The target is antibiotic biosynthesis monooxygenase from Sebaldella.

Target sequence: MVVVTAKMFFNQGKLKEAENILKELIEKTNQEDGCIEYKSYLSNSSSDEIVIIEKWESQAHLDAHMKTKHFTELLPKIGEMCSKKTEISVYSPLI

Starting nanobody, numbered sequentially rather than by an antibody scheme: QVQLVESGGGLVQAGGSLRLSCAASGFSIKHYDMGWYRQAPGKEREFVAAISDDGGSTYYADSVKGRFTISRDNAKNTVYLQMNSLKPEDTAVYYCAVILGLLGGRPYGVFYWGQGTQVTVSS

Predicted structure:
Amino acid sequence: MVVVTAKMFFNQGKLKEAENILKELIEKTNQEDGCIEYKSYLSNSSSDEIVIIEKWESQAHLDAHMKTKHFTELLPKIGEMCSKKTEISVYSPLI
Amino acid sequence: QVQLVESGGGLVQAGGSLRLSCAASGFSIKHYDMGWYRQAPGKEREFVAAISDDGGSTYYADSVKGRFTISRDNAKNTVYLQMNSLKPEDTAVYYCAVILGLLGGRPYGVFYWGQGTQVTVSS
Repeated sequence: MVVVTAKMFFNQGKLKEAENILKELIEKTNQEDGCIEYKSYLSNSSSDEIVIIEKWESQAHLDAHMKTKHFTELLPKIGEMCSKKTEISVYSPLI
Repeated sequence: QVQLVESGGGLVQAGGSLRLSCAASGFSIKHYDMGWYRQAPGKEREFVAAISDDGGSTYYADSVKGRFTISRDNAKNTVYLQMNSLKPEDTAVYYCAVILGLLGGRPYGVFYWGQGTQVTVSS
């Protein structure tokens, strides 16, 4: 199992505009083979910051996710609304 | 409108050099890790080189290490690939890319692709 955290930083006021795009990305991603969990969370310290917490059965499933039409088409639209790069971290289960 | 436009491709003799440029518009590259990929006819697109958002780290595929140099000029919103000692095997369409993240030098994913520029190396 591979766990990913993706922190996204939006330009002031842009997260609201991105919500429908994020909803579509999450819905389609949860239909992918090997997607165990794909959920977004709002930061309690910044109204312009979210994290997506992802759980994938394998690295191969995560690699396939990044080639999907919904990933490749929706991420650029979200990126236009961001103030800086997404912070990606990858984890293996500890316990 | 986000765009990545590559230029500087063309026909070159083996052993020659080319410098590719990638001009970004509609966003600032200073916030992103950037990379170059290439695709030969009938092959999958493959990683060539990457550079961190601040330019502090660079990474290369083994097949180009020592011959290619990636650089960036954030003030000009441009990424470069200097290609030296070119071989016929380097023939491909070269794509600039916004990389979602660099994990120990391995690209995590591509956030956005450029249009591509053809590089042809004759023997």

All structures and binding effects described here were computed, and none was measured.

## Trial 1: Y108D

Binder Tyr108, in CDR3, lay against the target's Val4, Leu62, Met66, Ile88 and Val90. Changing it to aspartate was expected to hurt binding, and the starting nanobody remained the working design. The variant could not be placed reliably on the target. A short, charged side chain was probably a poor match for this hydrophobic patch.

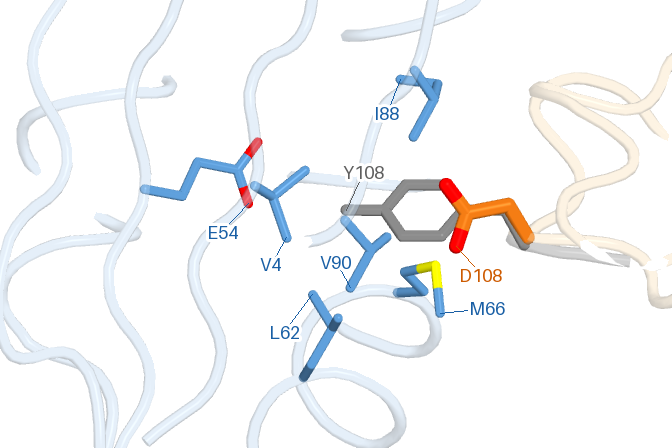
Y108D overlaid on the earlier pose near target Val4, Leu62, Met66, Ile88 and Val90, with the old side chain gray, the new one orange and target residues blue. Here and below, any dashes link polar atoms that lie close in one sampled model; the text follows the consensus of the predictions, so the two can differ.

## Trial 2: Y32W

In CDR1, Tyr32 rested on target Lys85. Tryptophan was expected to help greatly, and Y32W entered the working design. Trp32 kept Lys85 and also reached Cys82 and Lys84, so its larger ring probably covered this target loop better. Binder Leu100 also gained a backbone hydrogen bond with target Thr86, while leaving Phe71.

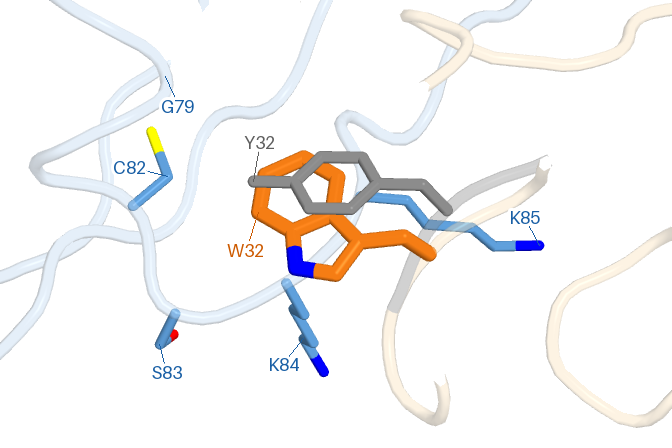
Y32W beside target Cys82, Lys84 and Lys85.

## Trial 3: L100P

Leu100 in CDR3 touched target Leu75, Thr86 and Ile88, besides making that backbone bond. Proline left predicted binding about the same and was not kept. The bond survived, the packing disappeared, and binder Trp32 picked up target Ser83, which may have compensated.

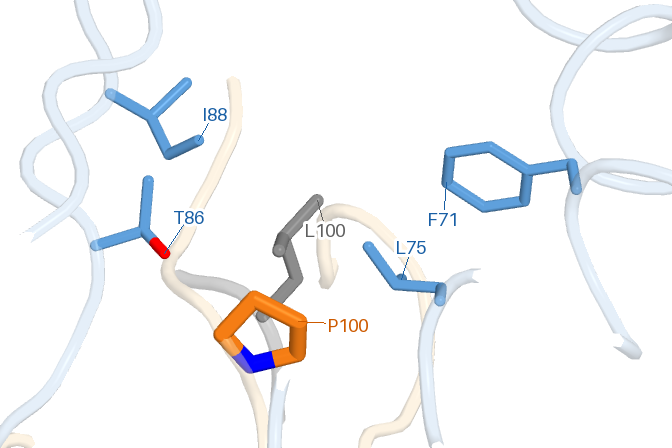
L100P near target Leu75, Thr86 and Ile88.

## Trial 4: G109M

Gly109 in CDR3 only grazed target Met66. The methionine substitution was expected to hurt and was dropped. Met109 reached target Leu62, Met66 and Ile88, but the nanobody shifted. Despite new contacts elsewhere, binder His31 lost its backbone bond with target Lys85, and Trp32 left Cys82 and Lys84. Making room for the side chain seemed to cost CDR1 its fit.

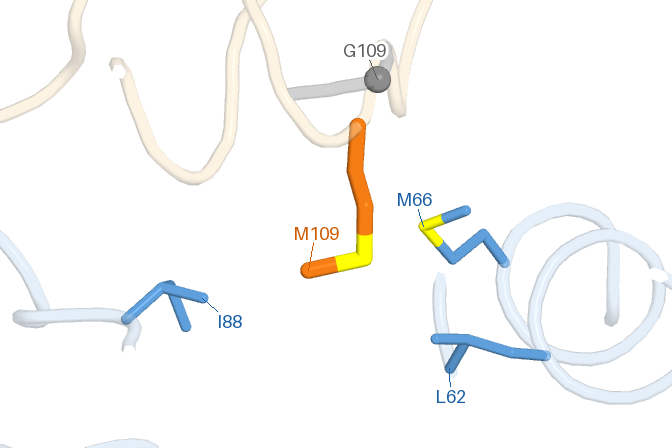
G109M near target Leu62, Met66 and Ile88, with the old binder overlaid on the new pose.

## Trial 5: F111H

Phe111 in CDR3 sat against target Met8, Leu75 and Gly79. With histidine there, binding was expected to suffer, so phenylalanine stayed. His111 still touched Leu75 and hydrogen-bonded to its backbone and to Thr86, but lost Met8 and Gly79. Those bonds apparently did not repay placing a polar ring on a largely nonpolar surface.

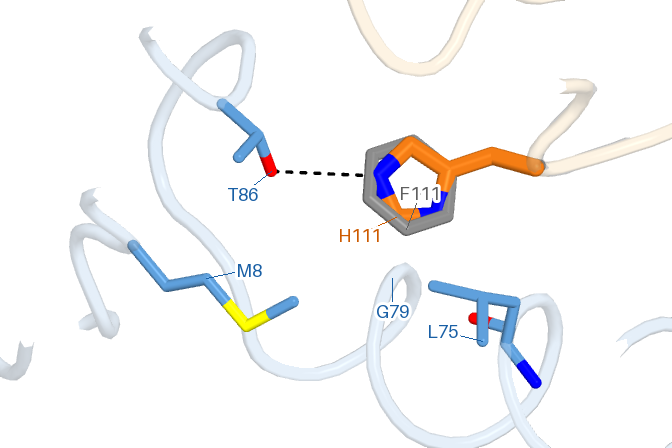
F111H among target Met8, Leu75, Gly79 and Thr86.

## Trial 6: F111I

The same phenylalanine, lying on target Met8, Leu75 and Gly79, next became isoleucine. This was expected to help, and it joined the working design. Ile111 settled on the helix at Pro76 and Gly79, while binder Leu100 took over Met8 and Leu103 gained Met66 and Ile88. A smaller hydrophobic side chain may have let CDR3 seat more closely.

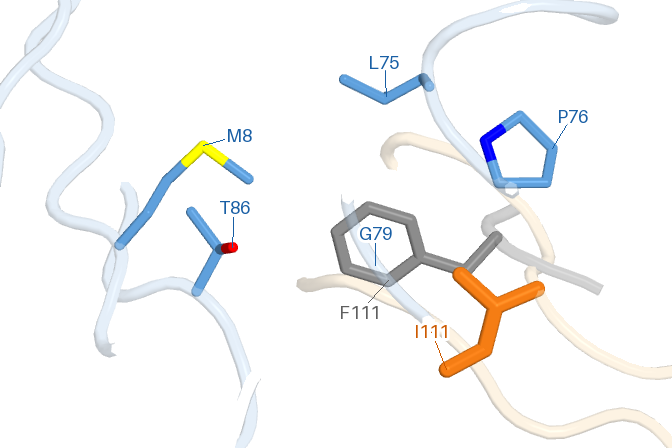
F111I near target Met8, Leu75, Pro76 and Gly79.

## Trial 7: I111N

Asparagine replaced Ile111, which contacted target Pro76 and Gly79. The change was expected to hurt, and isoleucine was retained. Asn111 held only Gly79, and binder Leu100, Leu103 and Tyr108 lost target Met8, Met66 and Leu75, respectively. Since the two side chains are similar in size, polarity was the likely problem.

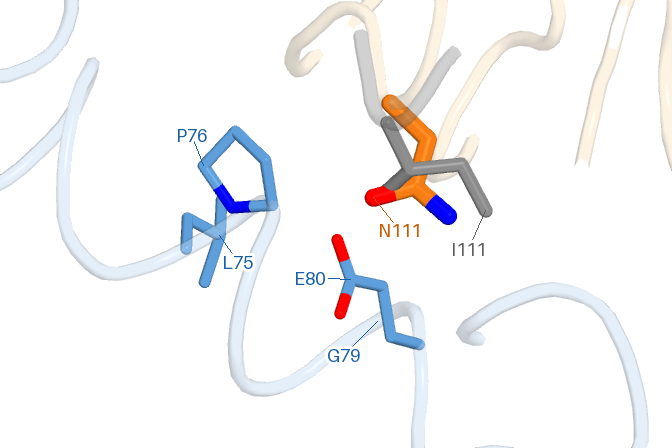
I111N beside target Pro76 and Gly79.

## Trial 8: L103Y

Leu103 in CDR3 leaned on target Met66, Ile88 and Val90. Tyrosine was expected to help and was carried forward. Tyr103 kept Ile88 and Val90, left Met66 and hydrogen-bonded to target Gln59, while binder Tyr108 lost target Leu75. The gain could have come from the new bond or from an adjustment of the surrounding loop.

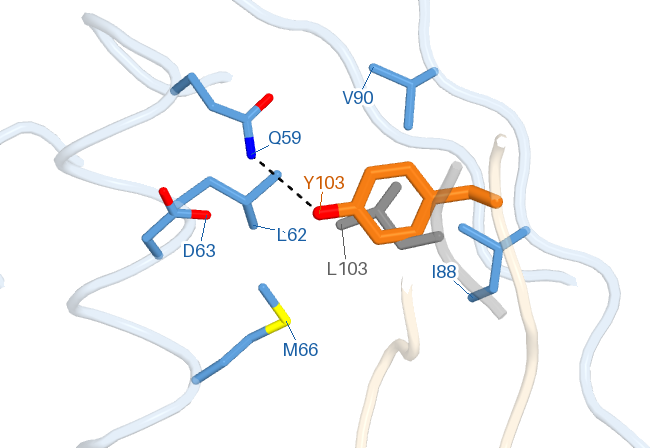
L103Y near target Gln59, Met66, Ile88 and Val90.

## Trial 9: Y103I

Tyr103, bonded to target Gln59 and resting on Ile88 and Val90, was exchanged for isoleucine. Because this was expected to hurt, tyrosine stayed. Ile103 gave up Gln59 and touched Met66, Ile88 and Val90, and binder Tyr108 returned to target Leu75. A branched aliphatic residue appeared to restore the less favorable arrangement seen with leucine.

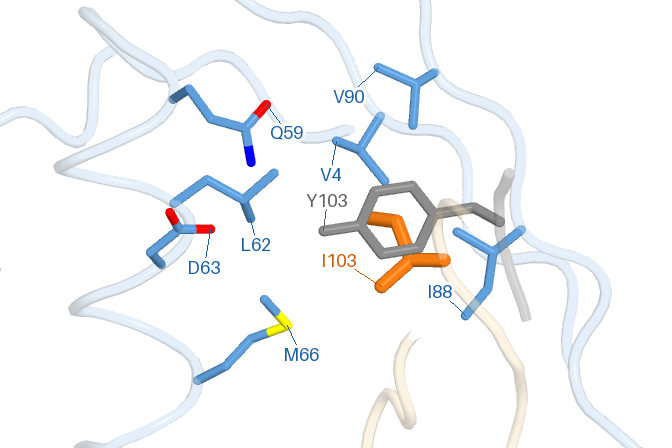
Y103I near target Gln59, Met66, Ile88 and Val90.

## Trial 10: P107D

Pro107 in CDR3 merely brushed target Met66. Aspartate was expected to hurt binding and was set aside. Its contact was equally faint, leaving the loss unexplained, although a negative charge may have been unwelcome here.

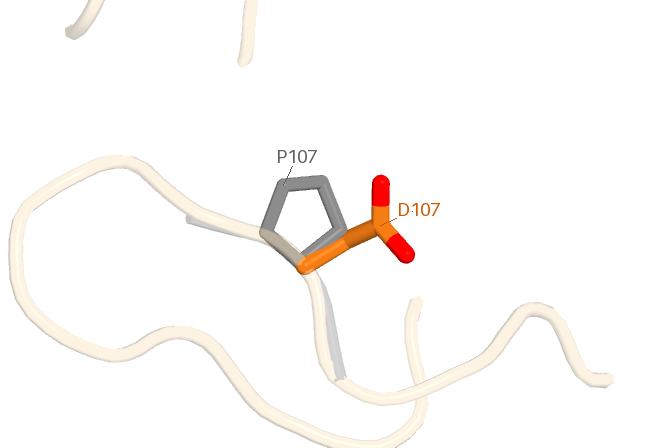
P107D, with no target residue close enough to draw.

## Trial 11: Y108H

By now, binder Tyr108 hydrogen-bonded to target Glu54 and lay against Glu54, Met66, Phe71 and Ile88. Histidine was expected to hurt, so the working design stood. His108 kept only Met66 and Ile88, and binder Tyr103 lost its bond to target Gln59. The smaller ring probably could not both fill the site and reach the glutamate.

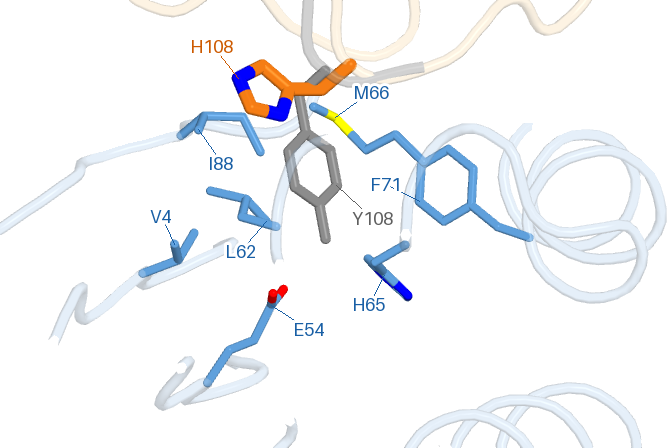
Y108H among target Glu54, Met66, Phe71 and Ile88.

## Trial 12: Y103G

Glycine removed the Tyr103 side chain that met target Gln59, Ile88 and Val90. The substitution was expected to make little difference and was not adopted. Gly103 hardly reached Ile88 and Val90, while binder Tyr108 gained target Leu62 but lost Phe71 and its Glu54 bond. The Gln59 bond was thus dispensable. Tyrosine and glycine both stayed off Met66, unlike leucine and isoleucine, but the contacts did not fully explain their similar outcomes.

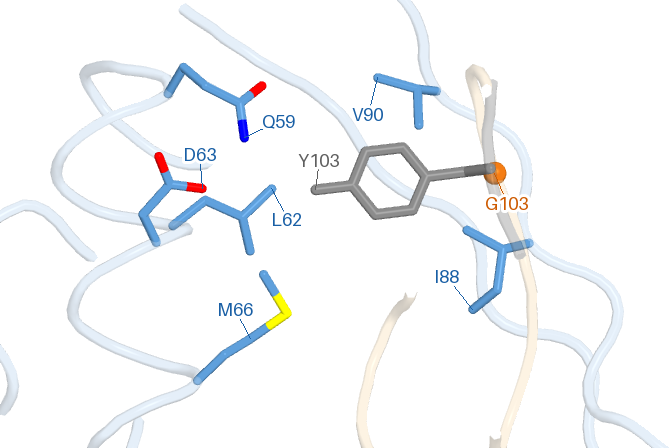
Y103G near target Gln59, Ile88 and Val90.

## Trial 13: L102I

Leu102 in CDR3 made only glancing contact with target Ile88. Its isomer isoleucine was expected to hurt, and leucine was kept. Ile102 was just as peripheral, and binder Tyr103 even gained target Leu62, so the contacts offered no explanation. Branching nearer the backbone may have strained the loop.

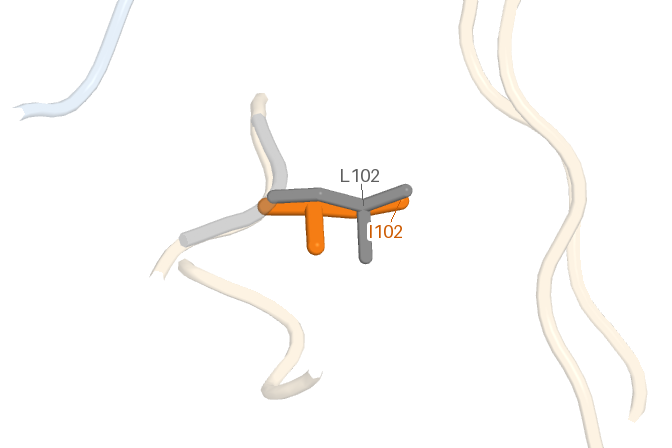
L102I, with no target residue near enough to show.

## Trial 14: P107V

Pro107, at the fringe of target Met66, was changed to valine. This was expected neither to help nor to hurt, and proline remained. Val107 also scarcely touched Met66. The position therefore seemed not to need proline's rigidity, accepting a small nonpolar residue more readily than aspartate.

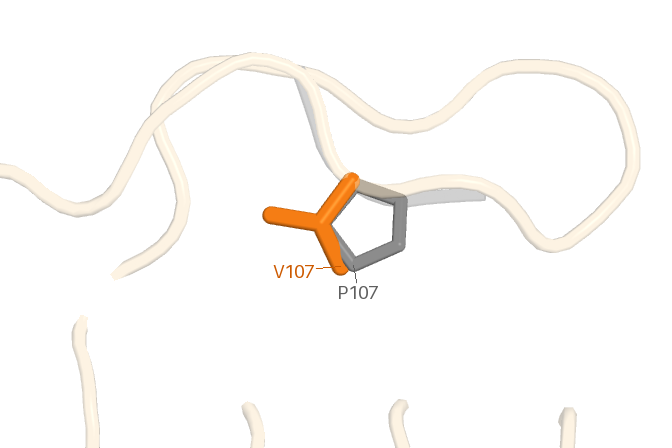
P107V, with no target residue within drawing range.

## Trial 15: L100P

Proline was tried again at binder Leu100, which now touched target Met8, Leu75 and Thr86 and shared a backbone bond with Thr86. It was expected to hurt badly and was rejected. Pro100 preserved only the bond. With Phe111 replaced, Met8 may have depended on residue 100 for cover, and this time no compensating contact appeared. An outcome in one sequence need not transfer to another.

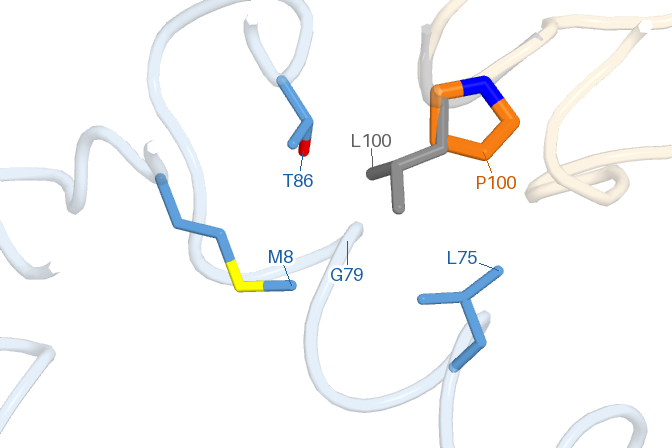
L100P near target Met8, Leu75 and Thr86.

## Trial 16: L100H

Histidine then took the place of Leu100 against target Met8, Leu75 and Thr86. Expected to hurt, it was also discarded. His100 retained Leu75, Thr86 and the backbone bond and added another hydrogen bond to Thr86, but lost Met8. As at position 111, polarity in this nonpolar area probably cost more than the extra bonding returned.

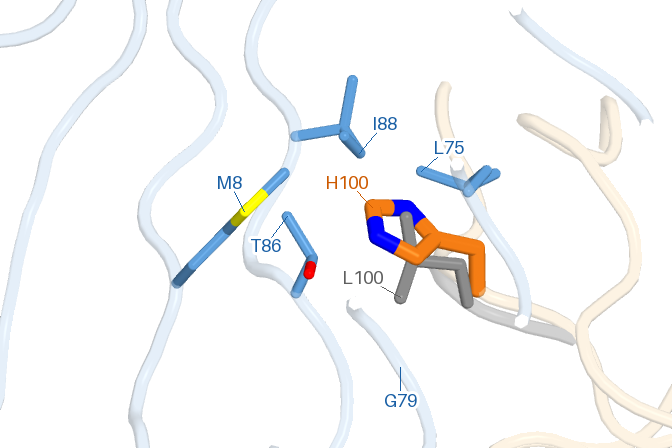
L100H near target Met8, Leu75 and Thr86.

## Trial 17: R106P

Arg106 in CDR3 formed a salt bridge with target Asp63. Proline was expected to hurt severely, so arginine stayed. Pro106 had no consistent target contact, binder Leu100 lost target Met8, and Tyr103 lost its Gln59 bond. Both the missing charge and a distorted backbone could have contributed, and this substitution could not separate them.

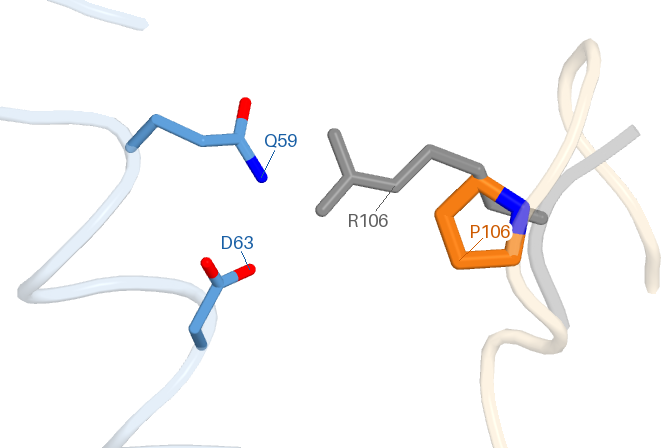
R106P beside target Gln59 and Asp63.

## Trial 18: L100V

Valine shortened the Leu100 side chain that lay on target Met8, Leu75 and Thr86. Little change in binding was expected, and the working design kept leucine. Val100 held Leu75 and the Thr86 backbone bond, while binder Tyr108 gained target Leu75 and Ile111 lost Pro76. Met8 contact was evidently not essential, so nonpolar packing on Leu75 may better explain why valine outdid proline and histidine.

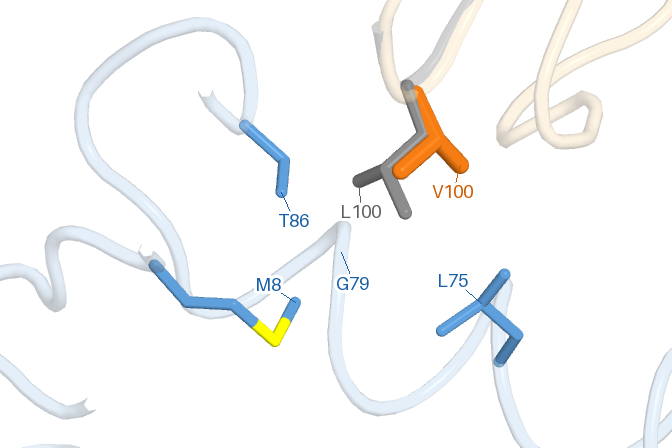
L100V near target Met8, Leu75 and Thr86.

## Trial 19: H31E

His31 in CDR1 touched target Lys84 and made a backbone hydrogen bond with Lys85. Glutamate was expected to leave binding essentially unchanged and was not taken up. Glu31 reproduced both contacts without forming a salt bridge, suggesting that the backbone mattered more here than side-chain charge.

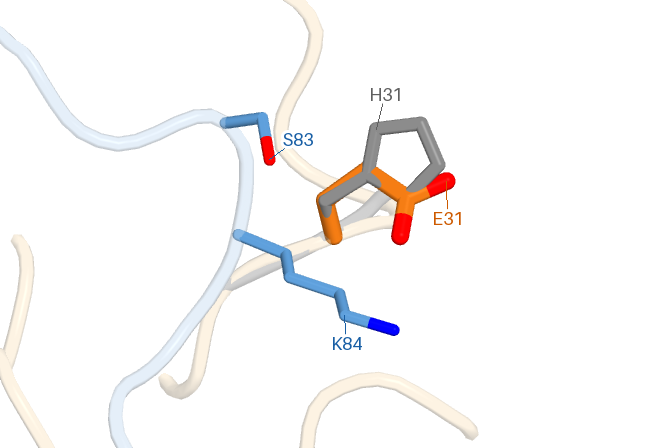
H31E beside target Ser83 and Lys84.

## The design and its target

The best design overall carried Y32W/L103Y/F111I. It had a confidently modelled interface and was expected to bind far better than the starting nanobody.

Final sequence: QVQLVESGGGLVQAGGSLRLSCAASGFSIKHWDMGWYRQAPGKEREFVAAISDDGGSTYYADSVKGRFTISRDNAKNTVYLQMNSLKPEDTAVYYCAVILGLYGGRPYGVIYWGQGTQVTVSS

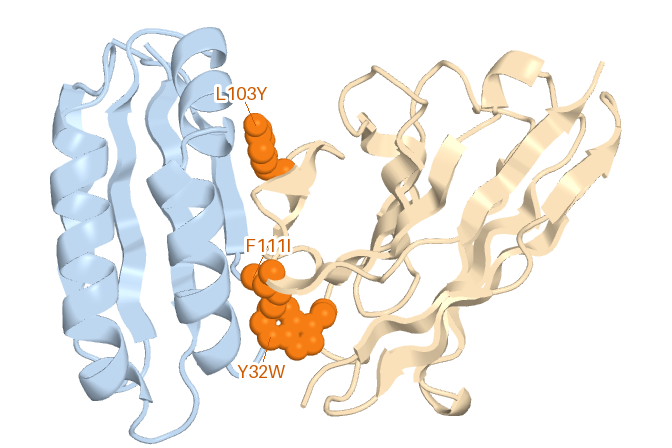
The final complex, with the target pale blue, the binder pale orange and the substituted side chains as orange spheres.

At the target's Cys82–Lys85 loop, the predictions favored a large aromatic at binder position 32. Binder Asp33 and Asp53 formed salt bridges with Lys85, though neither was varied. Backbone hydrogen bonds tied binder residues 31 and 100 to target Lys85 and Thr86.

In CDR3, the predictions favored leucine or valine at 100 against target Leu75, and isoleucine at 111 against Pro76 and Gly79. They also favored tyrosine at 108, between target Glu54 and the hydrophobic patch around Met66 and Ile88, and arginine at 106 facing Asp63. At 103, tyrosine or glycine fared better than branched aliphatic residues.

The predictions argued against polar replacements at 100 and 111, even ones that added hydrogen bonds, and against smaller polar residues at 108. They also disfavored proline at 106 and, in the matured loop, at 100, along with methionine at 109, aspartate at 107 and isoleucine at 102.